# Shaping a nanobody against ATPase subunit F

A lysine stood out from a helix on the target, flanked by hydrophobic residues and close to the edge of a β-strand. The target was subunit F of the A1AO H+ ATPase from Thermoplasmatales, and the binder was a nanobody. Every structure and binding outcome here came from a predictive model, not from measurement.

Target sequence: MNNICVIGERELITGFKLIGIGDAFEFKDKNDVLRIFNAKKYKYIFLSQSTERYFNENELNILKSSIDPLVIFVPMPGISEEESVFELAKRILGIDIGD

Starting nanobody: QVQLVESGGGSVQAGGSLRLSCAASGSITKFLDFGWFRQAPGKEREGVAALIVEYGKPYYADSVKGRFTVSLDNAKNTVYLQMNSLKPEDTALYYCAAYEVKRDSSRPSKYSLYWGQGTQVTVSA

Predicted structure:
């Protein structure tokens, strides 16, 4: 669990908290994402797909091609109540992206 | 640095009740979100109930809705899980978990996950 984090909107990280997956970071700035990525503390980073628009092409290529940490871009569902976010987090767990 | 101590587990007959407690202590005790998880033998750990303190809204797994209630005592820094109408299927090791957060600290806001050691609940038919 300590080698996994999620970075994203409050709704996304709430879903991950409900399943106890690891550390969570509320997204504010792409530079925070790059700092977390480069620190090499986590093996898996679940990153909100909505954040892609803030990165340039080179940054996206680095993130998308990395194998350590492995960056998984997570789409947000539409308008959600707590159940929708909870179901998203359960689906993410069902997509095993282990080693 | 941060410690979570569960209590209140035990053995009970089906239809009975138990109340679990989770006391948070340590050098940093600003917890905003609490969760209860359980793991039965041979199964994966699953979320049971959670309280997102900022929103004041509890969340429950479908299997426990209407039977379990999560609550918080801020004065004691303790979260509770009231378990009613217990079934043999509720038999598991129950864990408390909490996210510590520094609300207006440096960016980004970080939620660090802490786990208790667990307390056993056994429900006999």
């Amino acid at each position: 669990m300590n080698n996994i984090c999620v970075i994203g909107e409050r709704e996304l990280i709430t879903g991950f908290k409900l399943i106890g997956i690891g550390d969570a970071f509320e997204f504010k700035d792409k530079n925070d994402v790059l700092r977390i990525f480069n620190a090499k503390k986590y093996k898996y980073i679940f990153l909100s797909q909505s954040t892609e628009r803030y990165f340039n092409e080179n940054e996206l290529n680095i993130l998308k091609s990395s194998i350590d940490p492995l960056v998984i871009f997570v789409p947000m569902p539409g308008i959600s109540e707590e159940e929708s976010v909870f179901e998203l987090a359960k689906r993410i767990l069902g997509i095993d992206i282990g080693d | 640095q941060v410690q979570l101590v569960e209590s209140g587990g035990g053995s009970v007959q089906a239809g009975g009740s138990l109340r679990l407690s989770c006391a948070a202590s340590g050098s940093i005790t600003k917890f905003l979100d609490f969760g209860w998880f359980r793991q039965a033998p041979g199964k994966e750990r699953e979320g049971v109930a959670a309280l997102i303190v900022e929103y004041g809204k509890p969340y429950y797994a479908d299997s426990v809705k209407g039977r379990f209630t999560v609550s918080l005592d801020n004065a004691k820094n303790t979260v509770y899980l009231q378990m009613n109408s217990l079934k043999p299927e509720d038999t598991a090791l129950y864990y408390c978990a909490a996210y510590e957060v520094k609300r207006d600290s440096s960016r980004p806001s970080k939620y660090s996950l802490y786990w208790g050691q667990g307390t056993q609940v056994t429900v006999s038919a």

Numbering ran sequentially along each chain, without an antibody scheme. That lysine, the target's Lys17, began in a salt bridge with the binder's Asp33, while the binder's CDR3 loop lay along the target strand from Asp23 to Glu26. Each candidate made one substitution in the best design so far.

## 1. Val101 to Ala

The binder's Val101, in CDR3, had no lasting contact with the target. With alanine there, the candidate ranked far lower. It could not be placed reliably on the target, and the contacts offered no explanation, though valine may have supported the loop's shape.

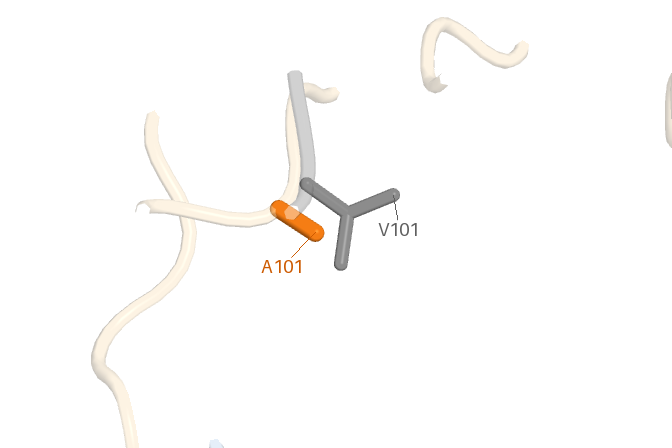
Val101 to Ala, with the old side chain gray and the new one orange; target residues, otherwise blue, were too distant to draw. Throughout, dashed lines are the polar contacts of just the one model drawn; some don't hold up in repeat predictions, and the text doesn't count them.

## 2. Leu113 to Thr

Further along CDR3, Leu113 rested against the target's Gly20 and Gly22. Computed binding went down sharply with threonine, and no dependable binding arrangement emerged. Glycines leave the backbone exposed, and a shorter, more polar side chain probably covered that surface poorly.

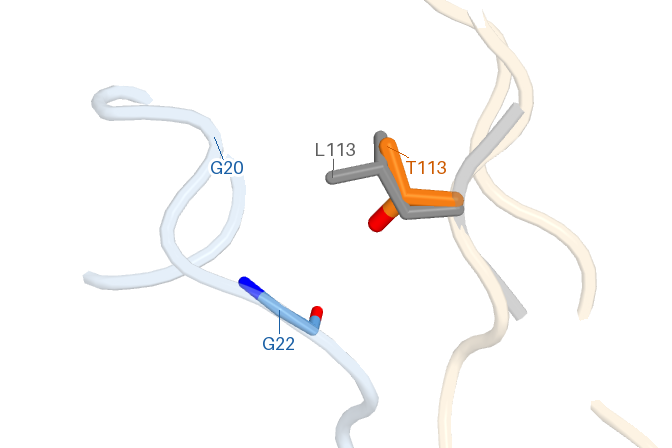
Leu113 to Thr, beside the target's Gly20 and Gly22.

## 3. Tyr111 to Gly

Tyr111 of CDR3 lay against the target's Ile13, Lys17 and Ala24, and its backbone hydrogen-bonded to that of Ala24. The glycine candidate was predicted to bind much more weakly. Its position was uncertain, plausibly because glycine both removed a broad packing surface and loosened the paired backbone.

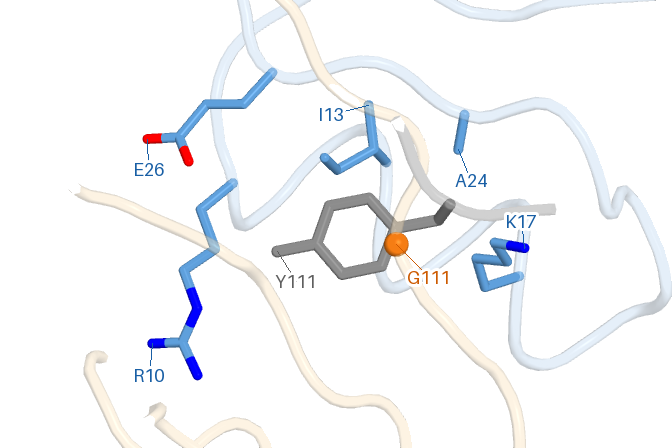
Tyr111 to Gly, with the target's Ile13, Lys17, Ala24 and Glu26.

## 4. Ser112 to Asp

The next binder residue, Ser112, only grazed the target's Asp23. The predicted effect of aspartate was strongly negative. No convincing complex formed in the model, perhaps because the two carboxylates repelled each other.

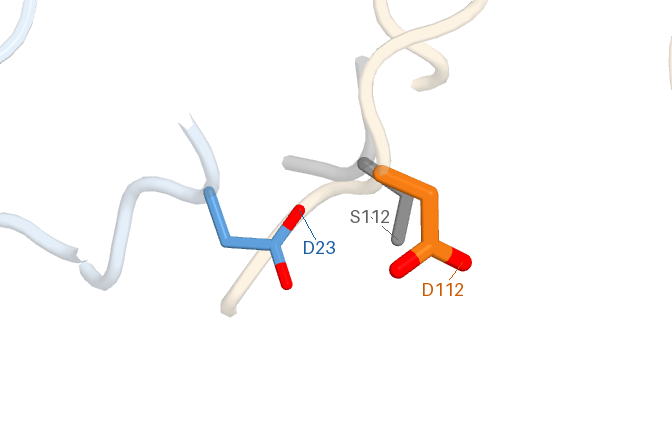
Ser112 to Asp, next to the target's Asp23.

## 5. Ser109 to Thr

Ser109 in CDR3 shared a backbone hydrogen bond with the target's Glu26. With threonine, the candidate ranked far higher and replaced the starting nanobody as the best design so far.

Thr109 kept that bond and also packed against Glu26. The binder's Tyr111 gained packing and a hydrogen bond with Glu26, and its Tyr99 settled against the target's Ile21 while releasing a bond to the Gly22 backbone. The binder's Trp115 left the target's Gly20. Threonine's extra methyl group probably helped twice, adding surface and favoring the extended backbone that strand pairing needs.

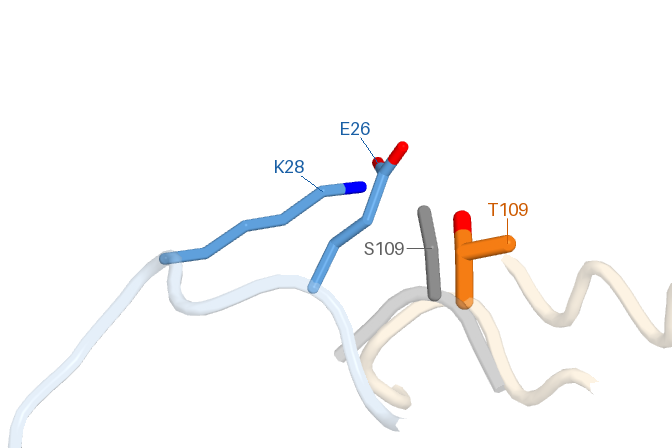
Ser109 to Thr, with the target's Glu26 and Lys28.

## 6. Tyr99 to Phe

Tyr99, near the start of CDR3, now leaned on the target's Lys17 and Ile21 and hydrogen-bonded to their backbones. Phenylalanine, which lacks only the hydroxyl, sent computed binding steeply down. The model found no trustworthy placement, suggesting that this version of the nanobody relied on those bonds.

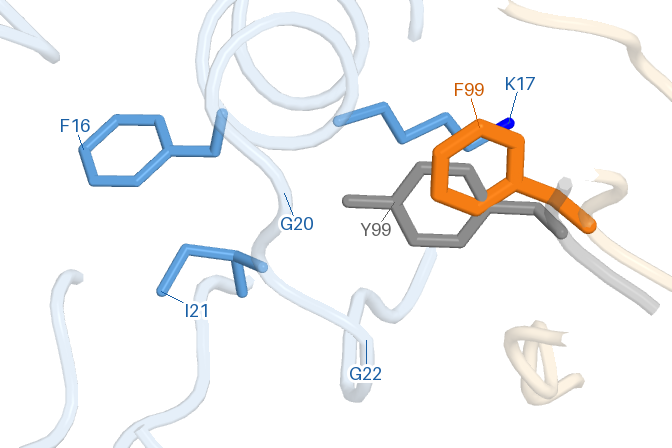
Tyr99 to Phe, near the target's Lys17, Ile21 and Gly22.

## 7. Tyr59 to Ile

In CDR2, Tyr59 sat against Leu18 on the target's helix. The isoleucine candidate ranked much lower. Ile59 still touched Leu18 and also reached the target's Phe86, but a hydrogen bond that the binder's Ser112 had by then formed with the target's Asp23 disappeared. The local contacts did not explain so large a drop; perhaps a flat ring fitted better than a branched chain.

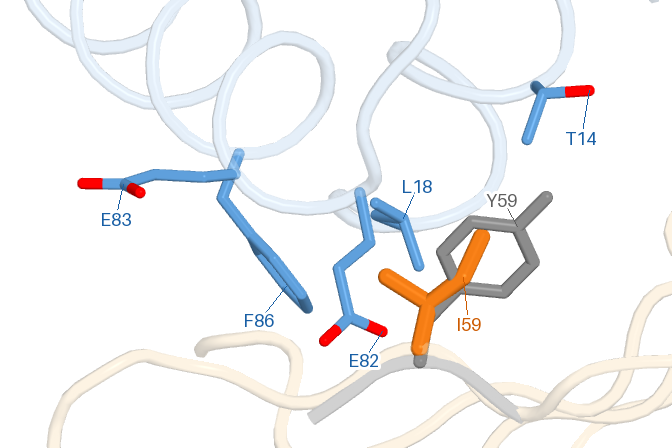
Tyr59 to Ile, with the target's Thr14, Leu18 and Phe86.

## 8. Thr109 to Tyr

The binder's Thr109 held the target's Glu26 through both backbone pairing and packing. Tyrosine had a negative predicted effect, so threonine stayed. The backbone bond survived, but the packing went, as did the hydrogen bond from the binder's Tyr111 to Glu26. Although the binder's Pro108 gained contact with the target's Phe25 and Ile36, the large ring apparently could not reproduce threonine's compact fit.

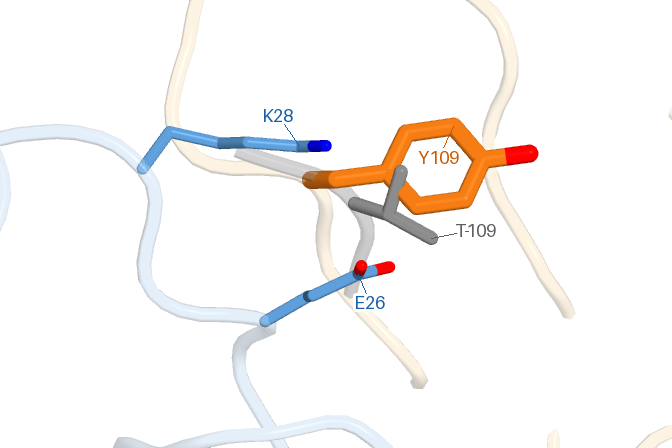
Thr109 to Tyr, beside the target's Glu26 and Lys28.

## 9. Arg107 to Gly

Arg107 in CDR3 had begun in a salt bridge with the target's Asp29, but by now had no stable partner on the target. The glycine candidate was predicted to bind more tightly and became the best design so far, carrying Thr109 with it.

Gly107 brushed the target's Lys28 and Asp32, and the neighboring Pro108 gained packing against the target's Phe25. A salt bridge between the binder's Glu54 and the target's Arg10 was lost. Removing a long, idle side chain may have let the loop turn closer to the surface.

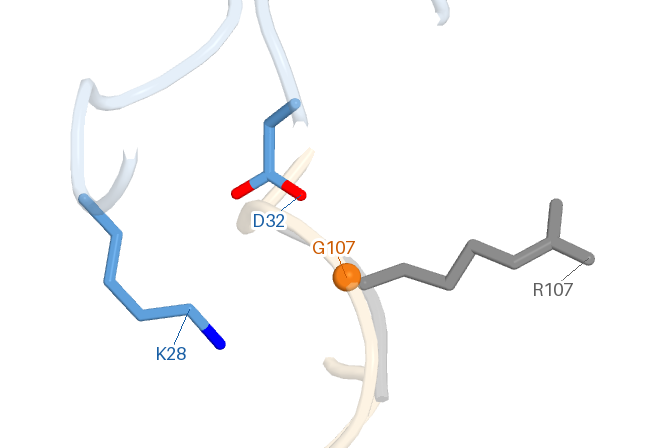
Arg107 to Gly, with the target's Lys28 and Asp32.

## 10. Tyr99 to Phe

This substitution returned with Gly107 in place, while the binder's Tyr99 still touched and hydrogen-bonded to the target's Lys17 and Ile21. Computed binding was essentially unchanged, and tyrosine was retained.

Phe99 kept only the packing against Lys17. The binder's Leu113 exchanged a backbone bond with the target's Gly22 for one with Asp23, which lost its contacts with the binder's Lys110 and Ser112. The binder's Trp115 returned to the target's Gly20. Given candidate 6, the hydroxyl's value seemed to depend on the rest of the loop, which glycine may have freed to adjust.

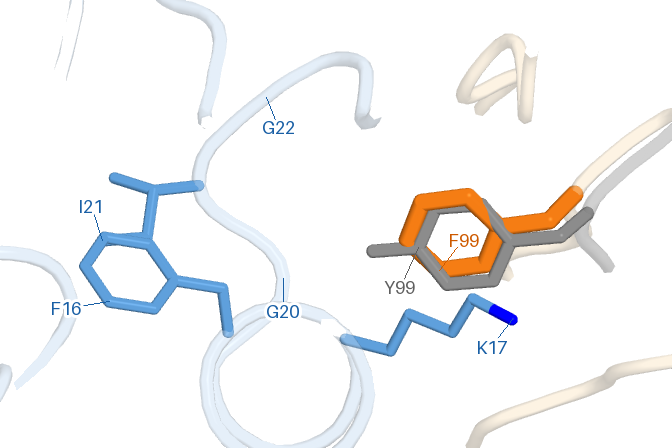
Tyr99 to Phe, with the target's Lys17, Gly20, Ile21 and Gly22.

## 11. Thr109 to Ser

The binder's Thr109, still paired with and packed against the target's Glu26, reverted to serine. This candidate ranked far lower. Serine preserved the backbone bond but lost the packing, and the binder's Glu54 regained its salt bridge with the target's Arg10. The methyl group thus appeared to matter with either arginine or glycine at binder position 107.

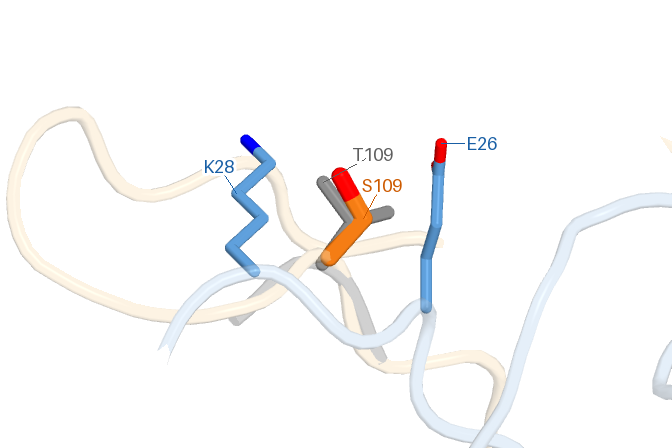
Thr109 to Ser, near the target's Glu26 and Lys28.

## 12. Tyr99 to Asp

Aspartate next replaced the binder's Tyr99, whose ring lay across the target's Lys17 and Ile21. The predicted effect was heavily negative, and the binding geometry was left unresolved. A nearby lysine might seem to invite an acid, but this position probably needed a ring to cover the lysine's hydrocarbon stem.

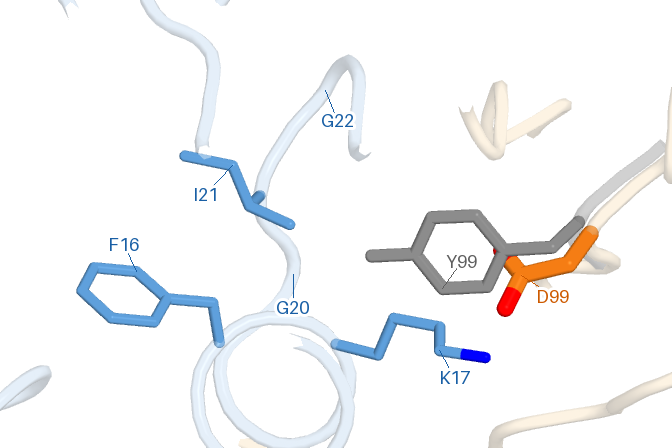
Tyr99 to Asp, with the target's Phe16, Lys17 and Ile21.

## 13. Tyr111 to Lys

The binder's Tyr111 still bridged the target's Ile13, Lys17 and Ala24. With lysine, the nanobody was predicted to bind far more weakly and had no well-defined position. A flexible chain was probably a poor replacement for the ring, especially with its positive charge near Lys17.

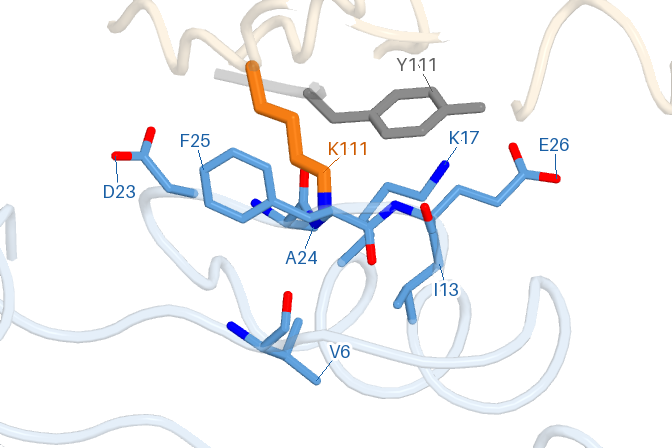
Tyr111 to Lys, among the target's Ile13, Lys17, Ala24 and Glu26.

## 14. Ser105 to Pro

Ser105 in CDR3 made no persistent contact with the target. The proline candidate ranked about level and was not carried forward. Pro105 likewise stayed clear, although elsewhere the binder's Ile52 met the target's Thr14, its Glu54 bridged to Arg10, and its Tyr99 lost packing against Ile21. This position seemed to tolerate a stiffer backbone without benefiting from it.

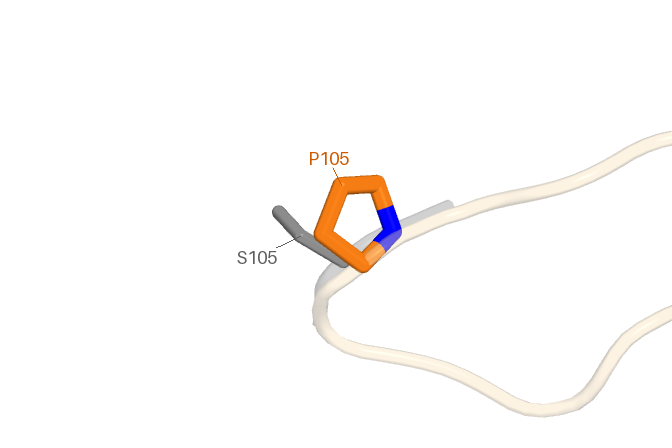
Ser105 to Pro, with no target residue near enough to draw.

## 15. Pro108 to Asp

Pro108 in CDR3 nestled against the target's Phe25 and Asp32. Computed binding went down a long way with aspartate. Asp108 formed a salt bridge with the target's Arg35, but gave up the packing and brought its charge close to Asp32. Further salt bridges, from the binder's Glu54 and Lys110 to the target's Arg10 and Asp23 respectively, did not compensate. Proline's rigid, nonpolar ring probably suited this patch better.

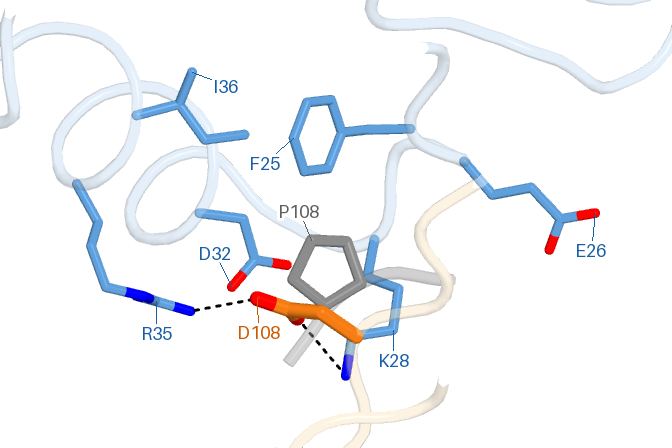
Pro108 to Asp, with the target's Phe25, Asp32 and Arg35.

## 16. Ser112 to Met

The binder's Ser112 was hydrogen-bonded to the target's Asp23. With methionine, the candidate ranked lower and was set aside. Met112 lay against Asp23 without that bond. Amid other shifts, the binder's Phe37 gained packing against the target's Leu18, while its Tyr99 and Pro108 slipped off Ile21 and Phe25. Together with candidate 4, this suggested that Asp23 preferred a small, neutral hydrogen-bond donor.

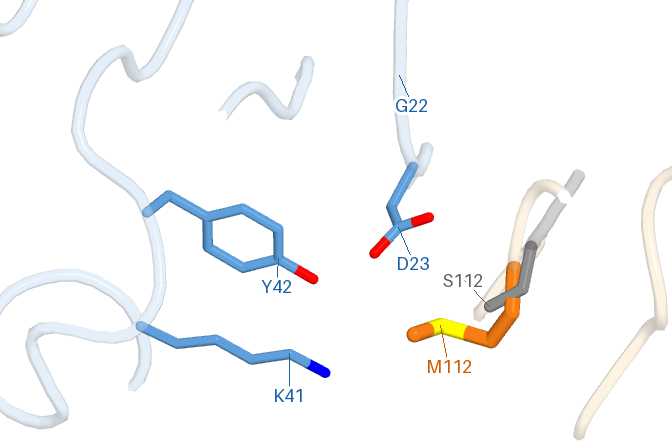
Ser112 to Met, with the target's Gly22, Asp23, Lys41 and Tyr42.

## The resulting design and its lessons

The overall best was candidate 9, which combined Ser109 to Thr with Arg107 to Gly. It ranked far higher than the start, and its interface was predicted with moderate confidence.

Final nanobody: QVQLVESGGGSVQAGGSLRLSCAASGSITKFLDFGWFRQAPGKEREGVAALIVEYGKPYYADSVKGRFTVSLDNAKNTVYLQMNSLKPEDTALYYCAAYEVKRDSSGPTKYSLYWGQGTQVTVSA

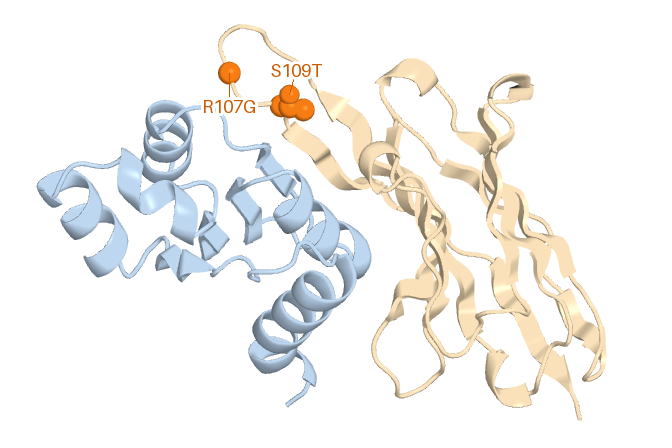
The whole final complex, with the target pale blue, the binder pale orange and the substituted positions, Thr109 and Gly107, marked by orange spheres.

The predictions favored a CDR3 that paired its backbone with the target's Gly22, Ala24 and Glu26. Along that stretch of the binder, they preferred glycine over arginine at 107, proline at 108 against the target's Phe25, and compact, branched threonine at 109 against Glu26. A small hydroxyl at 112 suited the target's Asp23, and leucine at 113 covered its glycine-rich loop.

Against the target's helix, the predictions favored aromatic binder residues: Tyr111 and Tyr99 around Lys17, and Tyr59 on Leu18. Phenylalanine served at 99 only alongside Gly107. The changes to avoid in the binder were removing those rings, placing acids at 99, 108 or 112, adding bulk at 109 or 112, and trimming Thr109, Leu113 or even Val101, which had no steady hold on the target.